# Substitutions in an antibody Fv designed against a bacterial thioredoxin-like protein

Target, a bacterial thioredoxin-like fold domain-containing protein: MPKRLNADKRESDPVGLPLLQVYVARHCPNCEEARRLARLADSLFPTLTVHVIDLDESSADGVDVFAVPTYVLNGRVCFLGNPSEEELWERLGRLVESSAKMR

Starting Fv: VH: QVQLEQSGAEVKKPGSSVKVSCKASGPITRYDIASWVRQAPGQGLEWMGRILPLFGIPNYAQKFQGRVTFTADKSTATSYMELRSLKSEDTAVYYCARSNVRNKGLAMDVWGLGTTVTVSS VL: DIVMTQSPLSLPVIPGEPASISCRSSQSLLDSDGDNYLDWYLQKPGQSPQLLIYLASNRASGVPDRFSGSGSGTDFTLTISRVEAEDVGVYYCLQNFDKIQWTFGGGTKLEIK

The predicted pose of the binder on its target:
Amino acid sequence: MPKRLNADKRESDPVGLPLLQVYVARHCPNCEEARRLARLADSLFPTLTVHVIDLDESSADGVDVFAVPTYVLNGRVCFLGNPSEEELWERLGRLVESSAKMR
Amino acid sequence: QVQLEQSGAEVKKPGSSVKVSCKASGPITRYDIASWVRQAPGQGLEWMGRILPLFGIPNYAQKFQGRVTFTADKSTATSYMELRSLKSEDTAVYYCARSNVRNKGLAMDVWGLGTTVTVSS
Amino acid sequence: DIVMTQSPLSLPVIPGEPASISCRSSQSLLDSDGDNYLDWYLQKPGQSPQLLIYLASNRASGVPDRFSGSGSGTDFTLTISRVEAEDVGVYYCLQNFDKIQWTFGGGTKLEIK
Repeated sequence: MPKRLNADKRESDPVGLPLLQVYVARHCPNCEEARRLARLADSLFPTLTVHVIDLDESSADGVDVFAVPTYVLNGRVCFLGNPSEEELWERLGRLVESSAKMR
Repeated sequence: QVQLEQSGAEVKKPGSSVKVSCKASGPITRYDIASWVRQAPGQGLEWMGRILPLFGIPNYAQKFQGRVTFTADKSTATSYMELRSLKSEDTAVYYCARSNVRNKGLAMDVWGLGTTVTVSS
Repeated sequence: DIVMTQSPLSLPVIPGEPASISCRSSQSLLDSDGDNYLDWYLQKPGQSPQLLIYLASNRASGVPDRFSGSGSGTDFTLTISRVEAEDVGVYYCLQNFDKIQWTFGGGTKLEIK
């Protein structure tokens, strides 16, 4: 099989690679804020992919999630519960900026 | 409401560069997006791209990739658009516009008065 | 790129009568939250563009209620219930659904007969 030299790394280009996953559930009082924060992040950072994952409607693939809301950034849990907007934006801004510089 | 003040008109020769400034009357927030839009004489509006001025993270429309640079100076609340390798078809009015993602989605609800750039062939 | 097609190109009207402007996109502008990422702008003669409608149907601050936006997905309409002389100008739709490539429609020139 010819190596797709950095093919997976090319899929991690800023256009589609930085990934925020926000895990939520239906009967979760803090999850309405989590959905709001996810929508704002999606609007603000055009190269960030944002997925809201409802544990009542789907299983958590590849990540052990046992509390909601939970924020997973590129496969790594970064927040248990809602961060402040400032904390979240700072973390996302750094990620998006560093992803752009790897090009 | 924030007001956007743009730099004055420019006359340029083909092959040169132009740098247009856009100063906001108020502080830049983490929610602000600064867009650049141009309009050639008698033509429609053309989106050139955007920058997150607080973070300095630009995103360029494909047509301008490689020719345009957006920057921002948060201490002066000023955004800049530099267009290089000018051609006569770059003659246009260049607008800056502002969106705030906490309000009105991505809509550009504040606009500068425009900067006329004339590239004489 | 998402292509935005406006019709008509020119729209002569008699003051006091209604006007409708169509905007069609080559792809759906409806996101998973039910918002349509479609704006309407007016450029009056000699002026900068100004926002009229955002997210397909919301009037911007200070915009008269004779302006309304409707539609979803790929088909959108701006309606002026009773045109006034000050409404003269060029109307543009804009999609900002594609986060990396926003696209204006070609414009519709509203004129008084």

The target site combines helices and loop residues. Its hydrophobic center comprises Leu44, Phe45, Pro46 and Trp89, bordered by acidic Asp42, Glu85, Glu86 and Glu90 and basic Arg36 and Arg39.

Binder residues carry the prefix VH or VL, and unprefixed residues belong to the target. Numbering is sequential along each chain. All structures and binding effects are model predictions, so experiments might show otherwise.

## VH R50K

The starting Fv is the first working design. Its VH Arg50 hydrogen-bonds to the Leu44 backbone and rests on Pro46. VH R50K gives a worse predicted binder. The variant cannot be placed reliably, but lysine may fail to reproduce arginine's reach and bonding geometry.

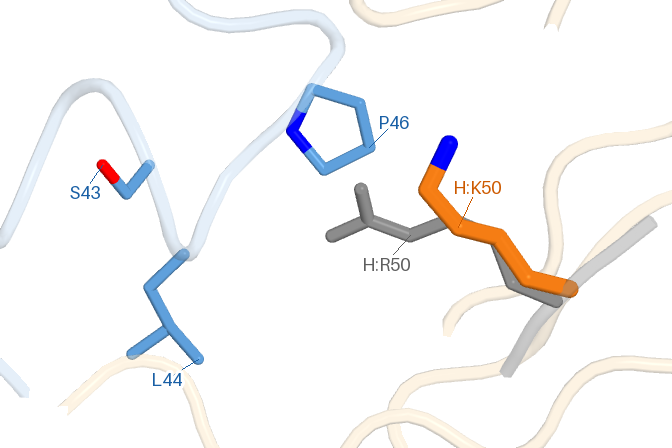
VH R50K beside Ser43, Leu44 and Pro46, with the old side chain gray, the new one orange and target residues blue. Throughout, dashed lines are the polar contacts of just the one model drawn; some don't hold up in repeat predictions, and the text doesn't count them.

## VH L52I, F55Y and V101H

VH Leu52 contacts Leu44 and Phe45, VH Phe55 contacts Trp89, and VH Val101 contacts Ser43 and Leu44. The computed annotation for this set is affinity-reducing. No dependable structure emerges, and the responsible substitution cannot be identified.

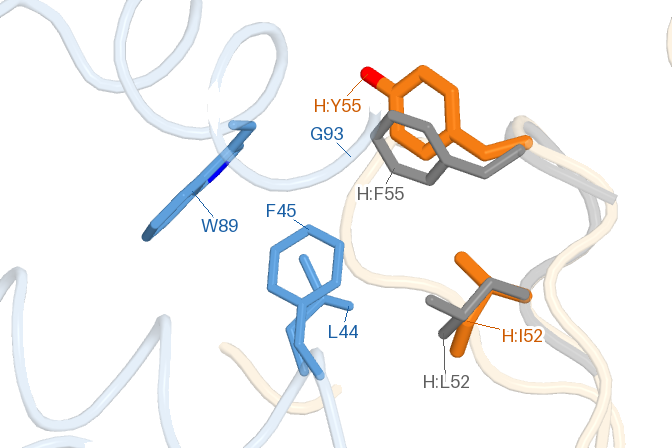
VH F55Y and L52I overlaid on the earlier pose, near Leu44, Phe45 and Trp89.

## VH V101G and R102E with VL K99S

VH Val101 lies against Ser43 and Leu44, and VH Arg102 pairs with Glu85 near Arg36. VL Lys99 touches Pro46 and engages both the charge and backbone of Asp42. With all three replaced, the Fv is expected to bind worse. Its placement is uncertain, though removing two salt bridges and a hydrophobic contact is a plausible cause.

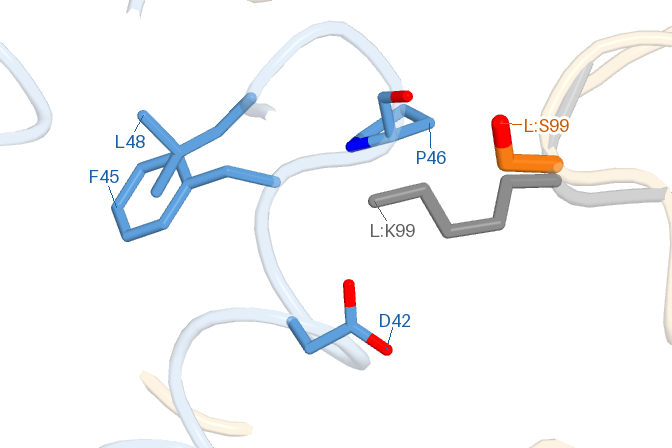
VL K99S overlaid on the earlier pose, near Asp42, Pro46 and Leu48.

## VH F55H, R102K and L106I

VH Phe55 meets Trp89, VH Arg102 pairs with Glu85, and VH Leu106 grazes Ser43. The variant is predicted to be affinity-preserving and is not adopted. VH Lys102 keeps the salt bridge and reaches Leu40, while VH Tyr31 gains Leu44. These gains may offset the marginal contacts of VH His55 and the disengagement of VH Ile106.

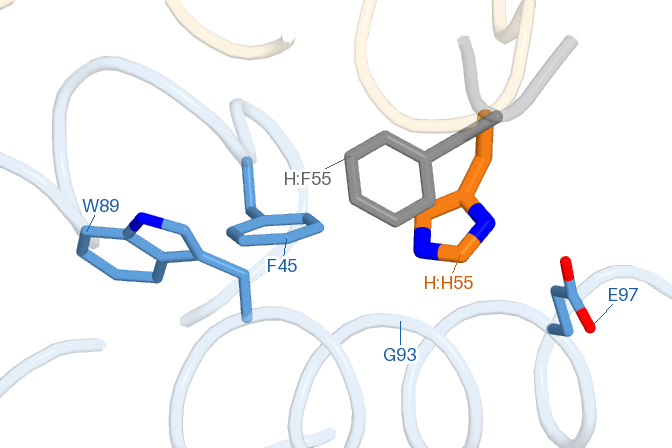
VH F55H beside Phe45, Trp89 and Gly93.

## VH R30E, I33M and F55W

VH Arg30 forms a salt bridge with Glu86 and, like VH Phe55, leans on Trp89. VH Ile33 brushes Ser43. This set can be read as neutral for modelled binding and is left behind. VH Glu30 retains only Trp89, VH Met33 remains peripheral, and VH Trp55 spreads over Phe45, Trp89, Glu90 and Gly93. The larger ring may compensate for the lost charge pair.

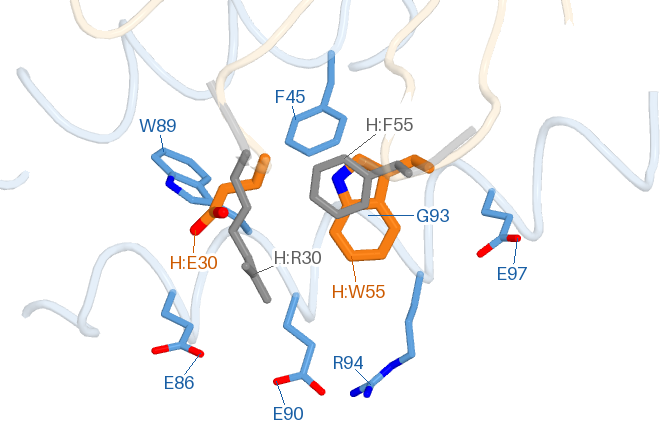
VH F55W and R30E with Phe45, Glu86, Trp89, Glu90 and Gly93.

## VH Y31W and R50V with VL I100E

VH Tyr31 hydrogen-bonds to Glu85 and Trp89. VH Arg50 bonds to the Leu44 backbone and shares Pro46 with VL Ile100. Replacing them gives a worse predicted binder, with no trustworthy pose. Lost hydrogen bonds and a new charge beside Pro46 could both contribute.

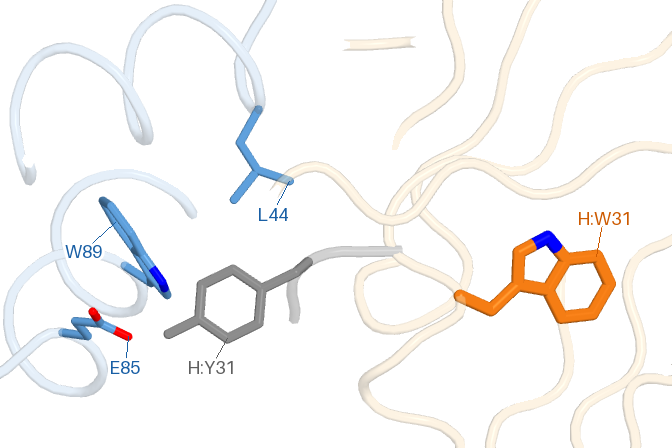
VH Y31W overlaid on the earlier pose, near Leu44, Glu85 and Trp89.

## VH L52H and V101Y with VL K99E

VH Leu52 and VH Val101 both touch Leu44, while VL Lys99 pairs with Asp42. The computed annotation is affinity-reducing. The geometry is unresolved, so repulsion from Asp42 and crowding by VH Tyr101 are only possibilities.

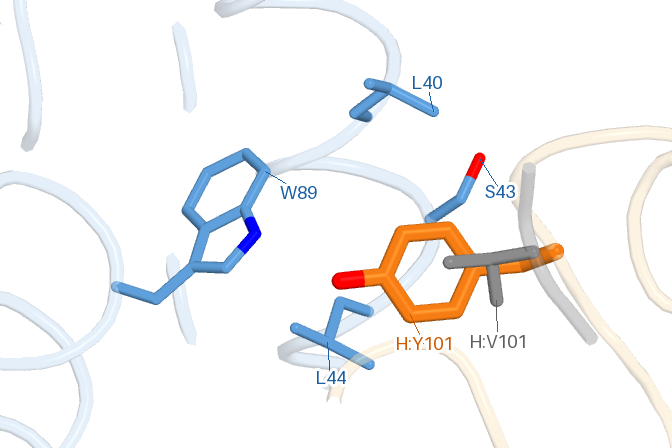
VH V101Y overlaid on the earlier pose, near Leu40, Ser43 and Leu44.

## VH L52H

Here VH Leu52, which contacts Leu44 and Phe45, is changed alone. With histidine in place, the Fv is expected to bind better, and it becomes the working design. VH His52 retains only Leu44, so the contacts do not explain the gain. The preceding loss probably stems from the accompanying substitutions.

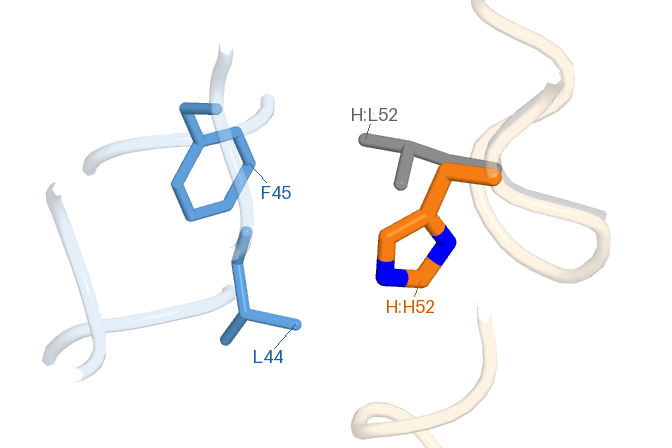
VH L52H beside Leu44 and Phe45.

## VH R102L

VH Arg102 pairs with Glu85 but sits near the like charge of Arg36. The variant is predicted to be affinity-preserving and is not kept. VH Leu102 settles against Leu40, VH Ile57 gains Gly93, and VL Asp33 loses its packing against Arg39. Removing an attraction and a repulsion together may roughly cancel out.

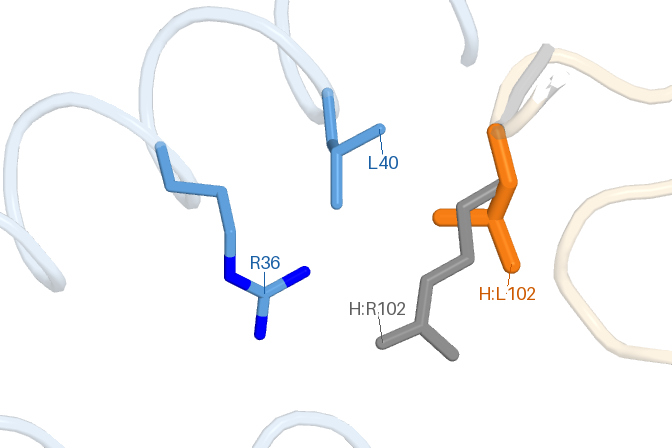
VH R102L near Arg36 and Leu40, with the old binder overlaid on the new pose.

## VH R30H

In the working design, VH Arg30 rests on Trp89 without its earlier salt bridge. VH R30H amounts to a large upgrade in predicted binding and is carried forward. VH His30 contacts Glu86 and Trp89 and hydrogen-bonds to Glu90, which VH Phe55 now also reaches. A compact polar ring appears to suit this helix, outweighing contacts lost at Ser43 and the Phe45 backbone.

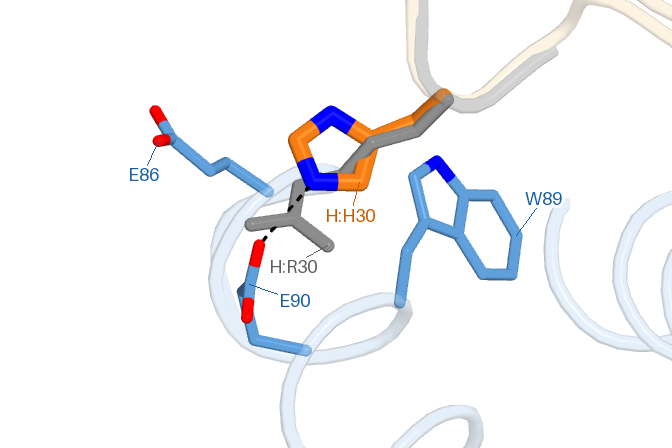
VH R30H near Glu86, Trp89 and Glu90, with the old binder overlaid on the new pose.

## VH L54F

VH Leu54 makes no persistent target contact. VH L54F brings essentially no change in predicted binding, and leucine stays. The ring only skims Glu90, probably too lightly to matter, although VH Val101 and VH Leu106 gain contact with Ser43.

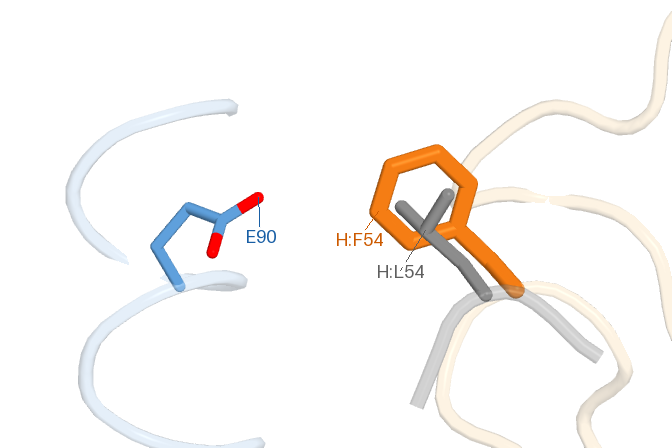
VH L54F beside Glu90.

## VH Y31R

VH Tyr31 lies against Glu85 and Trp89 and hydrogen-bonds to both. The computed annotation is strongly affinity-reducing. VH Arg31 takes over the Glu85 salt bridge from VH Arg102 but loses Trp89 and approaches Arg36, while VH Lys104 nears Arg39. A charge pair seems a poor replacement for tyrosine's ring and hydrogen bonds.

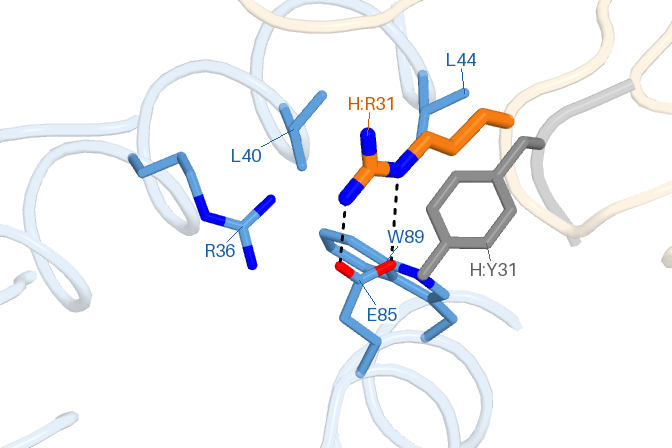
VH Y31R with Arg36, Glu85 and Trp89.

## VH Y31L, I33K and V101K

VH Tyr31 engages Glu85 and Trp89, while Leu44 is touched lightly by VH Ile33 and more closely by VH Val101. With these substitutions, the Fv is expected to bind far worse. No reliable complex results. Losing the tyrosine and placing two charges near hydrophobic Leu44 are both plausible causes.

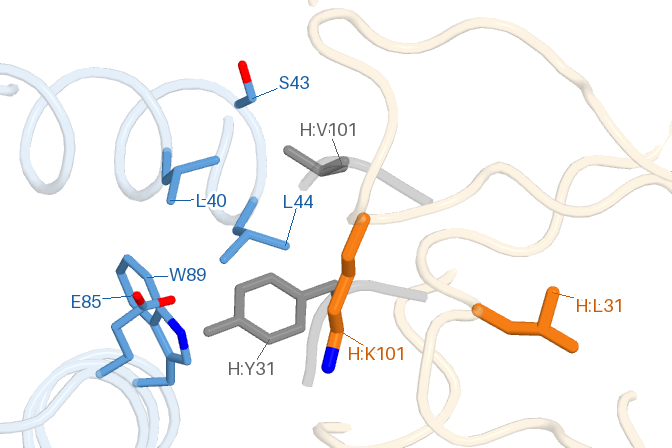
VH Y31L and V101K overlaid on the earlier pose, near Leu44, Glu85 and Trp89.

## VH R50W

VH Arg50 now bonds to the backbones of Ser43 and Leu44 and contacts Pro46. The variant is predicted to be strongly affinity-lowering. VH Trp50 keeps Pro46 but makes neither bond, and VH Ile57 loses Phe45. Together with the lysine result, this suggests that the guanidinium group supplies something that neither bulk nor charge alone can.

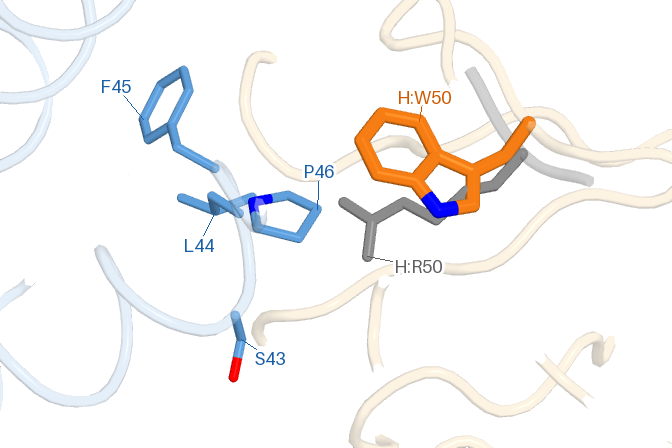
VH R50W beside Ser43, Leu44, Phe45 and Pro46.

## VH F55Y and R102H with VL D33Y

VH Phe55 covers Phe45, Trp89, Glu90 and Gly93. VH Arg102 pairs with Glu85, and VL Asp33 with Arg39. The combination gives a worse predicted binder. VH Tyr55 loses Gly93, VH His102 makes only glancing contacts, and VL Tyr33 touches Arg39 without a charge pair. VL Asp31 and VL Asp35 pair with Arg39 instead, apparently without making up the losses.

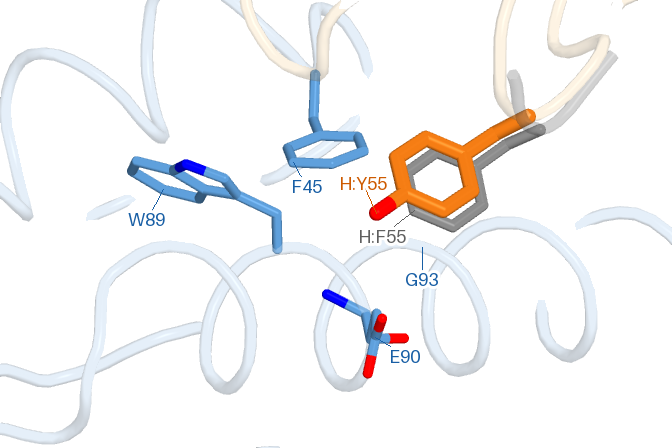
VH F55Y with Phe45, Trp89, Glu90 and Gly93.

## VH H30Y with VL L55Y and N96S

VH His30 contacts Glu86 and Trp89 and bonds to Glu90, whereas VL Leu55 and VL Asn96 have no lasting contacts. This set is an upgrade to modelled binding, and all three substitutions enter the working design.

VH Tyr30 hydrogen-bonds to both Glu86 and Glu90 while keeping Trp89. VL Tyr55 stays unengaged and VL Ser96 grazes Arg4. Elsewhere, VL Tyr37 gains Arg4, and VH Val101 and VH Leu106 gain Ser43. VH Tyr30 is a plausible contributor, but no variant isolates it.

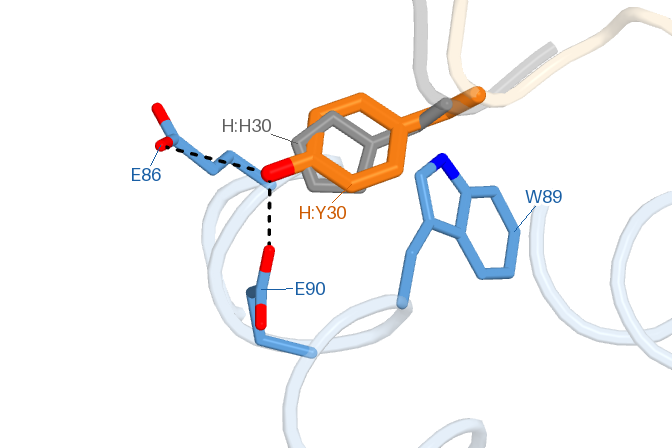
VH H30Y beside Glu86, Trp89 and Glu90.

## VL F97N

VL Phe97 rests against Arg4. The computed annotation is affinity-neutral, and phenylalanine is retained. VL Asn97 makes no stable contact, VL Tyr37 and VL Lys99 also release Arg4, and VL Ile100 gains Pro46. Packing around Arg4 therefore seems to contribute little.

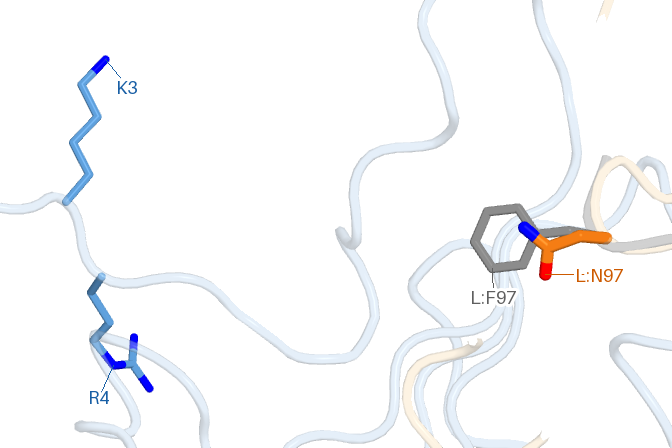
VL F97N beside Lys3 and Arg4.

## VH L106P

VH Leu106, in CDR-H3, contacts Ser43. With proline in place, the Fv is expected to bind worse, so leucine stays. VH Pro106 loses that contact, although VL gains others at Asn6, Asp42 and Pro46. Proline's constrained backbone may also disturb the loop.

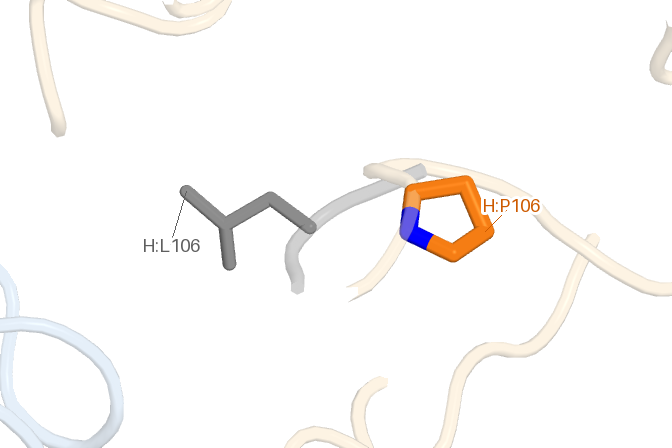
VH L106P, with the old binder overlaid on the new pose and no target residue close enough to draw.

## Final design

The best design carries VH R30Y (by way of histidine), VH L52H, VL L55Y and VL N96S. It is predicted to bind far better than the starting Fv, with a confidently modelled interface.

Final Fv: VH: QVQLEQSGAEVKKPGSSVKVSCKASGPITYYDIASWVRQAPGQGLEWMGRIHPLFGIPNYAQKFQGRVTFTADKSTATSYMELRSLKSEDTAVYYCARSNVRNKGLAMDVWGLGTTVTVSS VL: DIVMTQSPLSLPVIPGEPASISCRSSQSLLDSDGDNYLDWYLQKPGQSPQLLIYYASNRASGVPDRFSGSGSGTDFTLTISRVEAEDVGVYYCLQSFDKIQWTFGGGTKLEIK

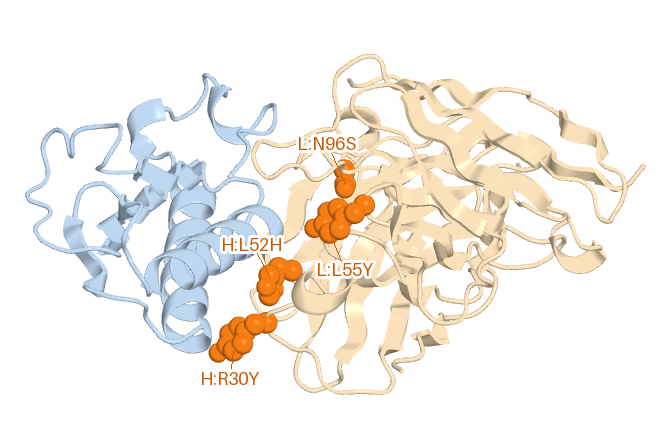
The final complex, with the target pale blue, the binder pale orange and side chains that differ from the start as orange spheres.

## What the target wants from a binder

Along the helix bearing Glu85, Glu86, Trp89 and Glu90, the predictions favor rings that both pack and hydrogen-bond: histidine or tyrosine at VH 30 and tyrosine at VH 31. Around Ser43 to Pro46, they favor arginine at VH 50 for backbone bonding, and histidine over leucine at VH 52.

The best model also retains hydrophobic packing from VH Phe55, VH Ile57, VH Val101 and VH Leu106, plus salt bridges from VL Lys99 to Asp42 and VL Asp33 to Arg39. VH 54, VH 102 and VL 97 each tolerate the single substitution tried.

The predictions disfavor replacing VH Arg50, or placing arginine at VH 31 or proline at VH 106. Changes at VH 101 or VL 99, and tyrosine at VH 55, appear only in combinations with weaker predicted binding. They warrant caution, but VH L52H shows that such a combination can conceal a favorable substitution.